Interviewer: The target is 7,8-dihydroneopterin aldolase from Moraxellaceae: MDKVLIEGLRVNAVIGVFDWERQIEQPILIDIVMLVDTRAAAVSDDLNDAVNYALASEQITELTQSLQPQLLETLADRLAEMLLNNYPTVESVQVRVKKPLAVKSAQAVGIEIIRERHALLARSGK

The starting design is a 74-residue minibinder: NEETEEELKYLQEQADLIFAKMKEKGDLNGRAKRKIKVQLKVFAKEAEKISEDERDQMFAVIKYMFEQRLEALQ

How does it sit?

Designer: The binder's second and third helices lie against the target's stretch from F18 to P27, with R10, N12, L101 and A102 alongside. Binder residues F43, M58, V61 and I62 gather around the target's W20 and I24. All structures and rankings here are computed, with no experiment behind them.

Interviewer: What do E54W and Y64I do in the binder's third helix?

Designer: The variant ranks lower than the start, our baseline. Tryptophan keeps position 54 against the target's F18 but gives up glutamate's hydrogen bond to W20. Isoleucine keeps L101 while losing P27 and tyrosine's hydrogen bond to R10. Either mutation could be responsible.

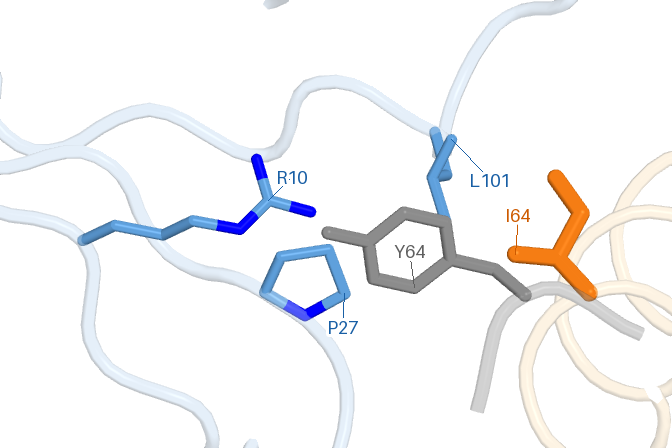
Y64I beside target R10, P27 and L101, with the old side chain gray, the new one orange and target residues blue. Throughout, dashed lines are the polar contacts of just the one model drawn; only those that persist from model to model count as bonds in the text.

Interviewer: And E54W with Y64M?

Designer: That ranks far lower. Methionine reaches both P27 and L101, but the same hydrogen bonds disappear, and the binder's second helix loses contact with target Q23 and D19. Greasy replacements seem a poor trade for these polar links.

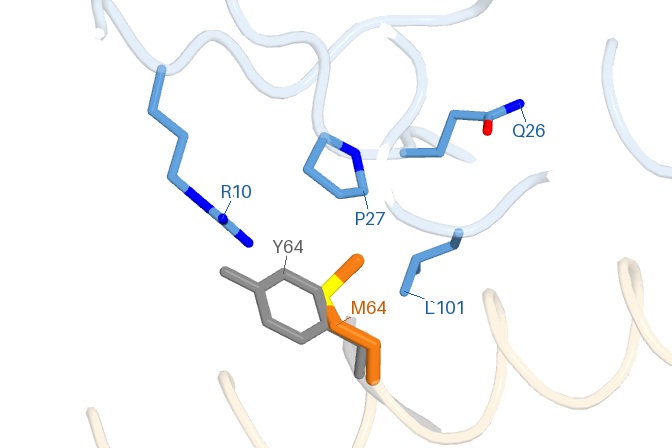
Y64M with target R10, Q26, P27 and L101.

Interviewer: What about M65F, also in the third helix?

Designer: It ranks lower. Flexible methionine lies along the target's N12, I24, E25 and Q26, whereas the rigid ring, perhaps less adaptable, meets only I24 and E25. The binder's E54 also loses its hydrogen bond.

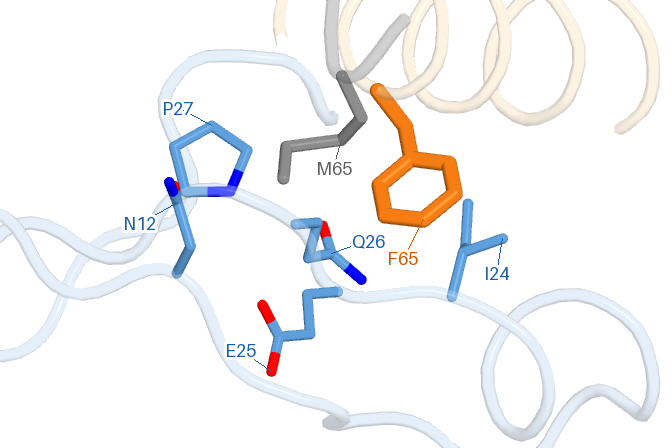
M65F with target N12, I24, E25, Q26 and P27.

Interviewer: How do V42S and E46Y fare in the second helix?

Designer: Together they rank higher and become the baseline. Glutamate 46 sat close to the target's D19, which is also negative. Tyrosine still touches D19 and W20, without that repulsion. This plausibly outweighs position 42 letting go of Q23, though neither mutation appears alone.

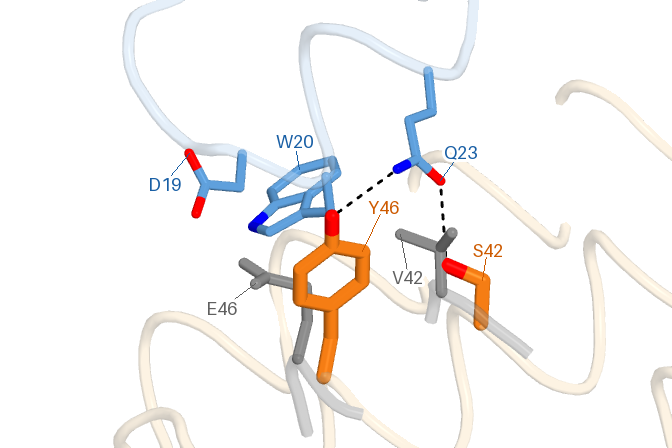
E46Y and V42S with target D19, W20 and Q23.

Interviewer: Suppose we add V61T and Y64N.

Designer: The result ranks far lower. Threonine keeps valine's contacts but puts a hydroxyl beside the target's hydrophobic W20, I24 and L101. The shorter asparagine loses R10 and P27. Both may contribute.

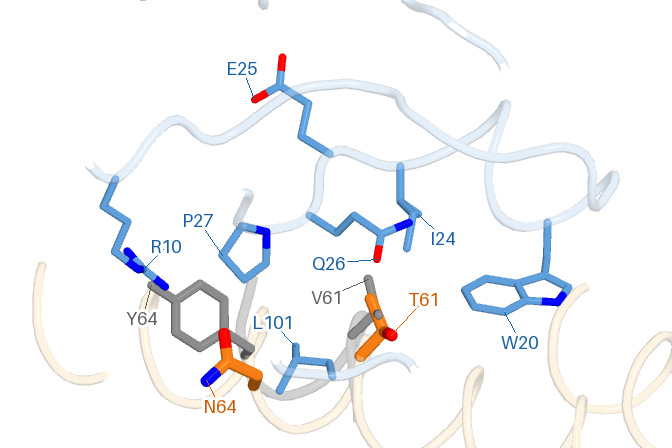
V61T and Y64N with target R10, W20, I24, Q26, P27 and L101.

Interviewer: And V61S by itself?

Designer: It ranks lower. Serine retains W20 but loses the target's I24, Q26 and L101, even as binder Y64 gains a hydrogen bond to N12. Valine's nonpolar bulk appears to matter here.

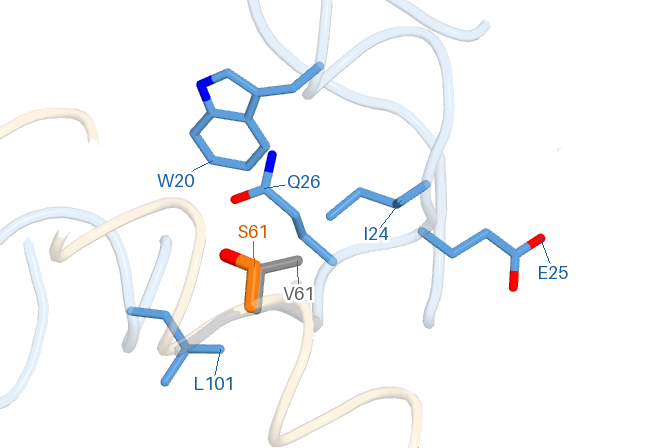
V61S with target W20, I24, E25, Q26 and L101.

Interviewer: What happens with F43W in the second helix and Q57M in the third?

Designer: The ranking is about the same, so neither is kept. Tryptophan holds the target's I24 but loses W20, while methionine simply takes over glutamine's contacts with W20 and A102.

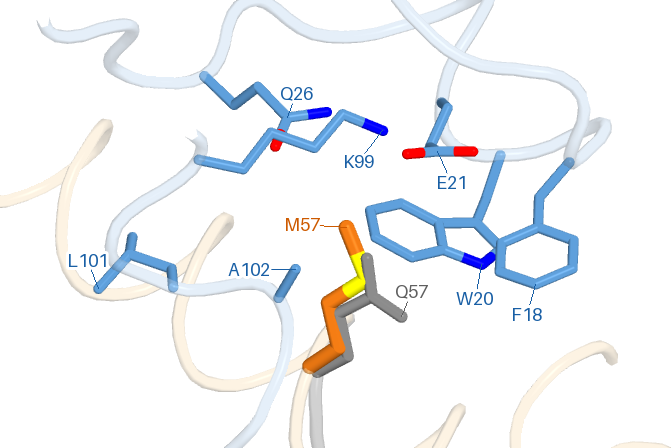
Q57M with target F18, W20, E21, Q26, K99, L101 and A102.

Interviewer: What does E54A do?

Designer: This variant ranks lower. Alanine only grazes the target's W20, giving up the hydrogen bond to it and the contact with F18. As a lone mutation, it shows that the glutamate contributes, probably through both reach and polarity.

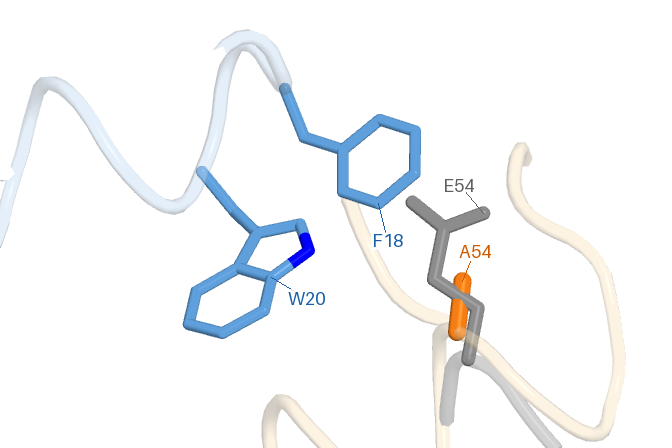
E54A with target F18 and W20.

Interviewer: How about Q57Y?

Designer: It ranks higher and joins the baseline. Glutamine touched the target's W20 and A102. Tyrosine extends this to F18, E21, Q26 and L101, and hydrogen-bonds to E21, Q26 and K99. A ring tipped with a hydroxyl seems well matched to this partly greasy, partly polar patch.

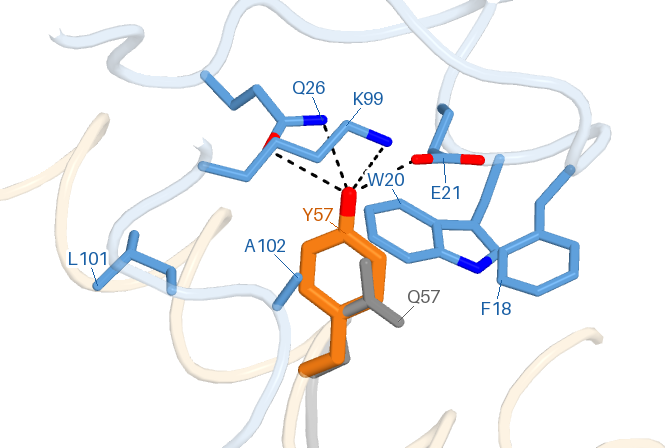
Q57Y with target F18, W20, E21, Q26, K99, L101 and A102.

Interviewer: Where does S42T with D56N land?

Designer: Higher, and both are carried forward. Serine had no lasting contact, while threonine, with its extra methyl, nestles against the target's W20, Q23 and I24. In the third helix, asparagine surrenders a salt bridge to K104. Elsewhere, binder K35 pairs with target E25, and binder F43 leaves W20 and I24. Threonine's fit may explain the gain, but the mutations aren't separated.

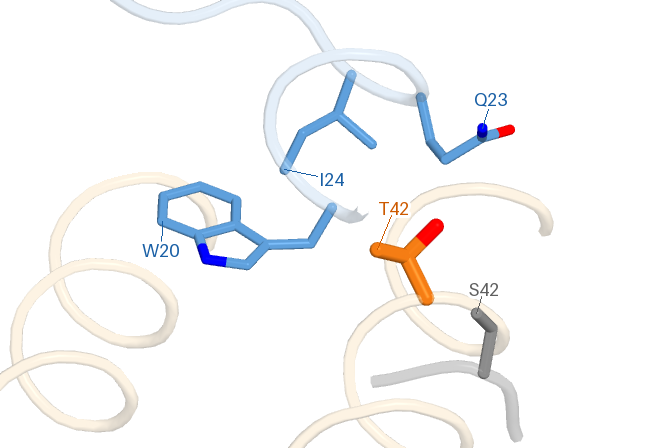
S42T with target W20, Q23 and I24.

Interviewer: What about Q39S in the second helix with M58F in the third?

Designer: The pair ranks lower. Phenylalanine adds the target's I24 to its W20 contact, but serine hardly reaches I24, which glutamine touched. Binder T42 and I62 lose I24 too, so the ring may be displacing its neighbors.

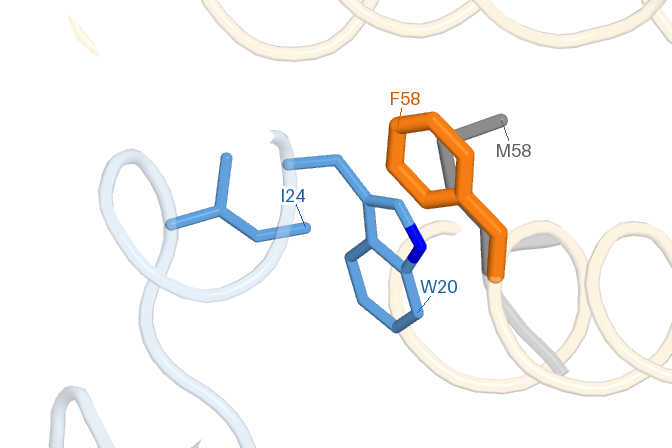
M58F with target W20 and I24.

Interviewer: And V38I with A60N, in those same helices?

Designer: The rank hardly moves, and the baseline stays. Before and after, position 38 just brushes the target's Q23 and I24, and position 60 brushes L101. Both look peripheral.

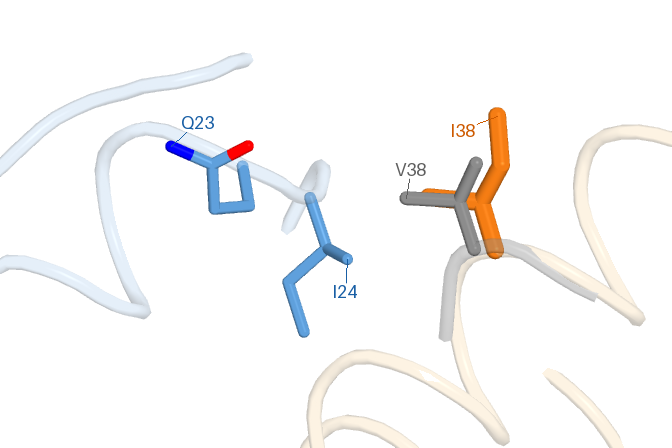
V38I with target Q23 and I24.

Interviewer: How does I50Y, in the connecting loop, do with Y57W?

Designer: That combination ranks lower. Tyrosine 50 settles against the target's F18 and W20, improving on isoleucine's faint touch. Tryptophan 57 covers much the same patch as tyrosine but drops the hydrogen bonds to E21, Q26 and K99, which is the likelier cost.

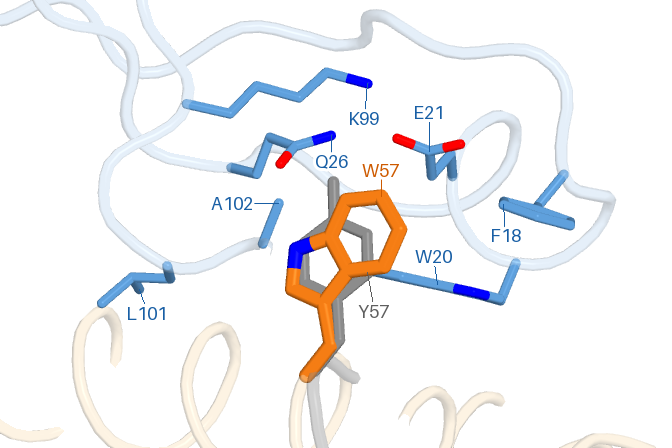
Y57W with target F18, W20, E21, Q26, K99, L101 and A102.

Interviewer: What comes of T42Y and M65S?

Designer: They rank lower. Tyrosine 42 loses the target's I24, and the binder's Y46 comes away from D19 and W20, possibly crowded out. Serine 65 trades N12 for I24, and the K35 salt bridge goes as well.

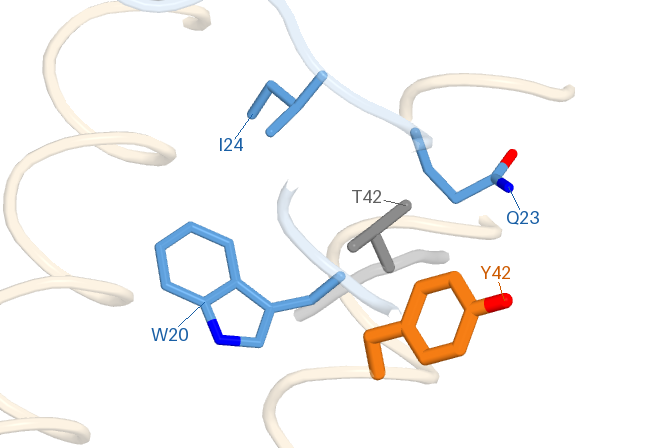
T42Y with target W20, Q23 and I24.

Interviewer: And A60R?

Designer: It ranks level with the baseline and isn't kept. Where alanine skimmed the target's L101, arginine hydrogen-bonds to the backbone of L101 and A102 and touches K104. Binder Y57 loses some contact with Q26, but the contacts don't clearly explain why the new bonds bring nothing.

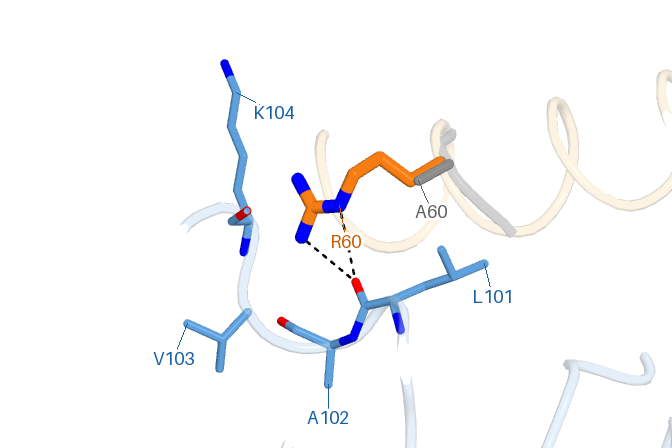
A60R with target L101, A102, V103 and K104.

Interviewer: What about V38T with V61T?

Designer: This ranks lower. Position 38 loses its marginal contact, while position 61 swaps the target's L101 for I24. The binder's K35 salt bridge also breaks. The result fits a preference for a nonpolar residue at 61, without isolating it.

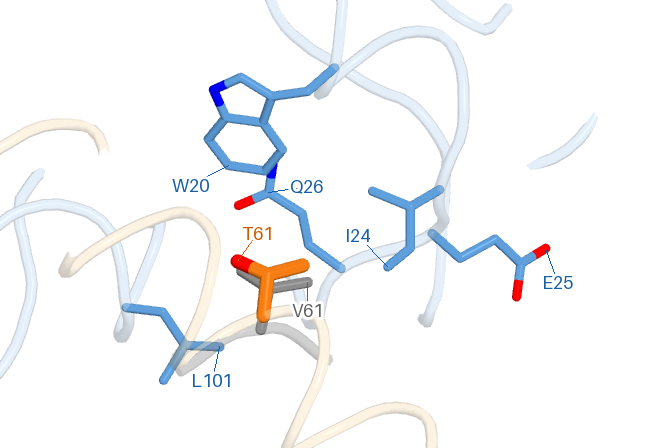
V61T with target W20, I24, E25, Q26 and L101.

Interviewer: And I50Y with V61Y?

Designer: Far lower, and no reliable pose emerges, so there are no new contacts to read. Tyrosine 50 was accommodated earlier, which suggests that a large ring doesn't fit valine's space between the target's W20, Q26 and L101.

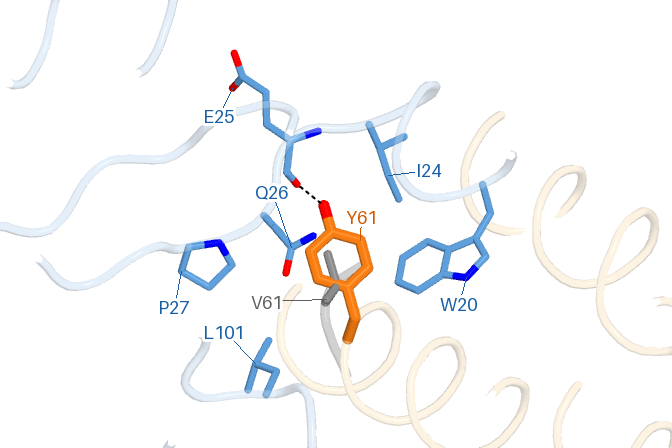
V61Y with target W20, I24, E25, Q26, P27 and L101.

Interviewer: How do Y46A and M65H fare?

Designer: They rank far lower. Alanine abandons the target's D19 and W20, histidine moves position 65 from N12 to I24, and binder T42 loses W20. Uncovering W20 is a plausible cause, though histidine may share the blame.

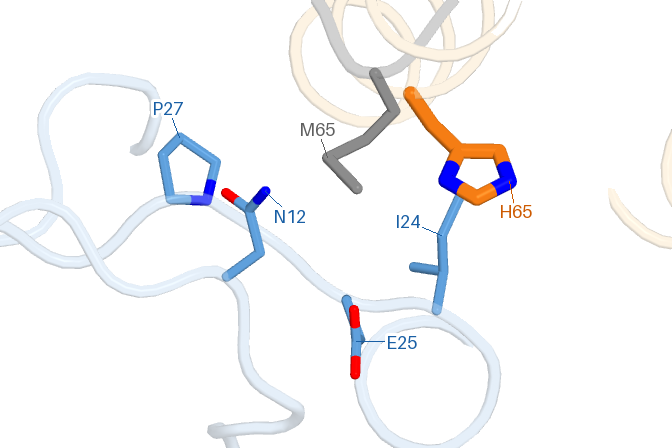
M65H with target N12, I24, E25 and P27.

Interviewer: Which design is best overall?

Designer: The one carrying V42T, E46Y, D56N and Q57Y. It ranks far higher than the start, with a confident predicted interface: NEETEEELKYLQEQADLIFAKMKEKGDLNGRAKRKIKVQLKTFAKYAEKISEDERNYMFAVIKYMFEQRLEALQ

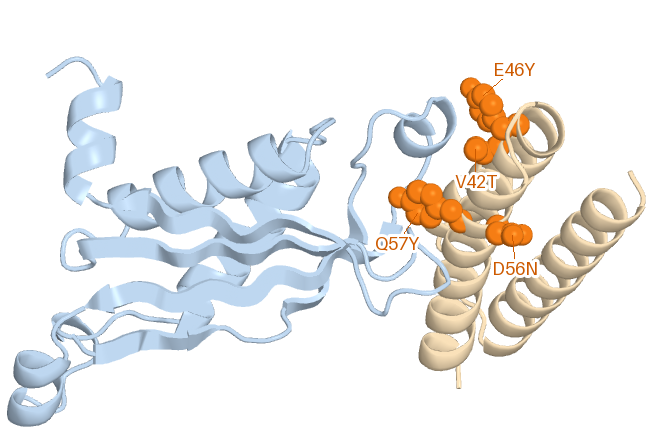
The final complex, with the target pale blue, the binder pale orange and side chains that differ from the start as orange spheres.

Interviewer: So what does this target want from a binder?

Designer: The predictions favor surrounding its W20 with binder positions 42, 46, 54, 57, 58 and 61. That means compact threonine at 42, uncharged tyrosine at 46 beside target D19, glutamate at 54 to hydrogen-bond to W20, and methionine at 58. The clearest single gain is tyrosine at 57, combining ring contacts with hydrogen bonds to target E21, Q26 and K99. Position 61 suits small, nonpolar valine. Around this center, binder Q39 and I62 cover target I24, K35 pairs with E25, Y64 meets P27 and L101, and M65 reaches N12.

The predictions discourage negative charge next to D19, polar or bulky residues at 61, and replacing E54, Y64 or M65, although Y64 changes only alongside other mutations. Extra contacts at the rim, as at position 60, bring no predicted gain.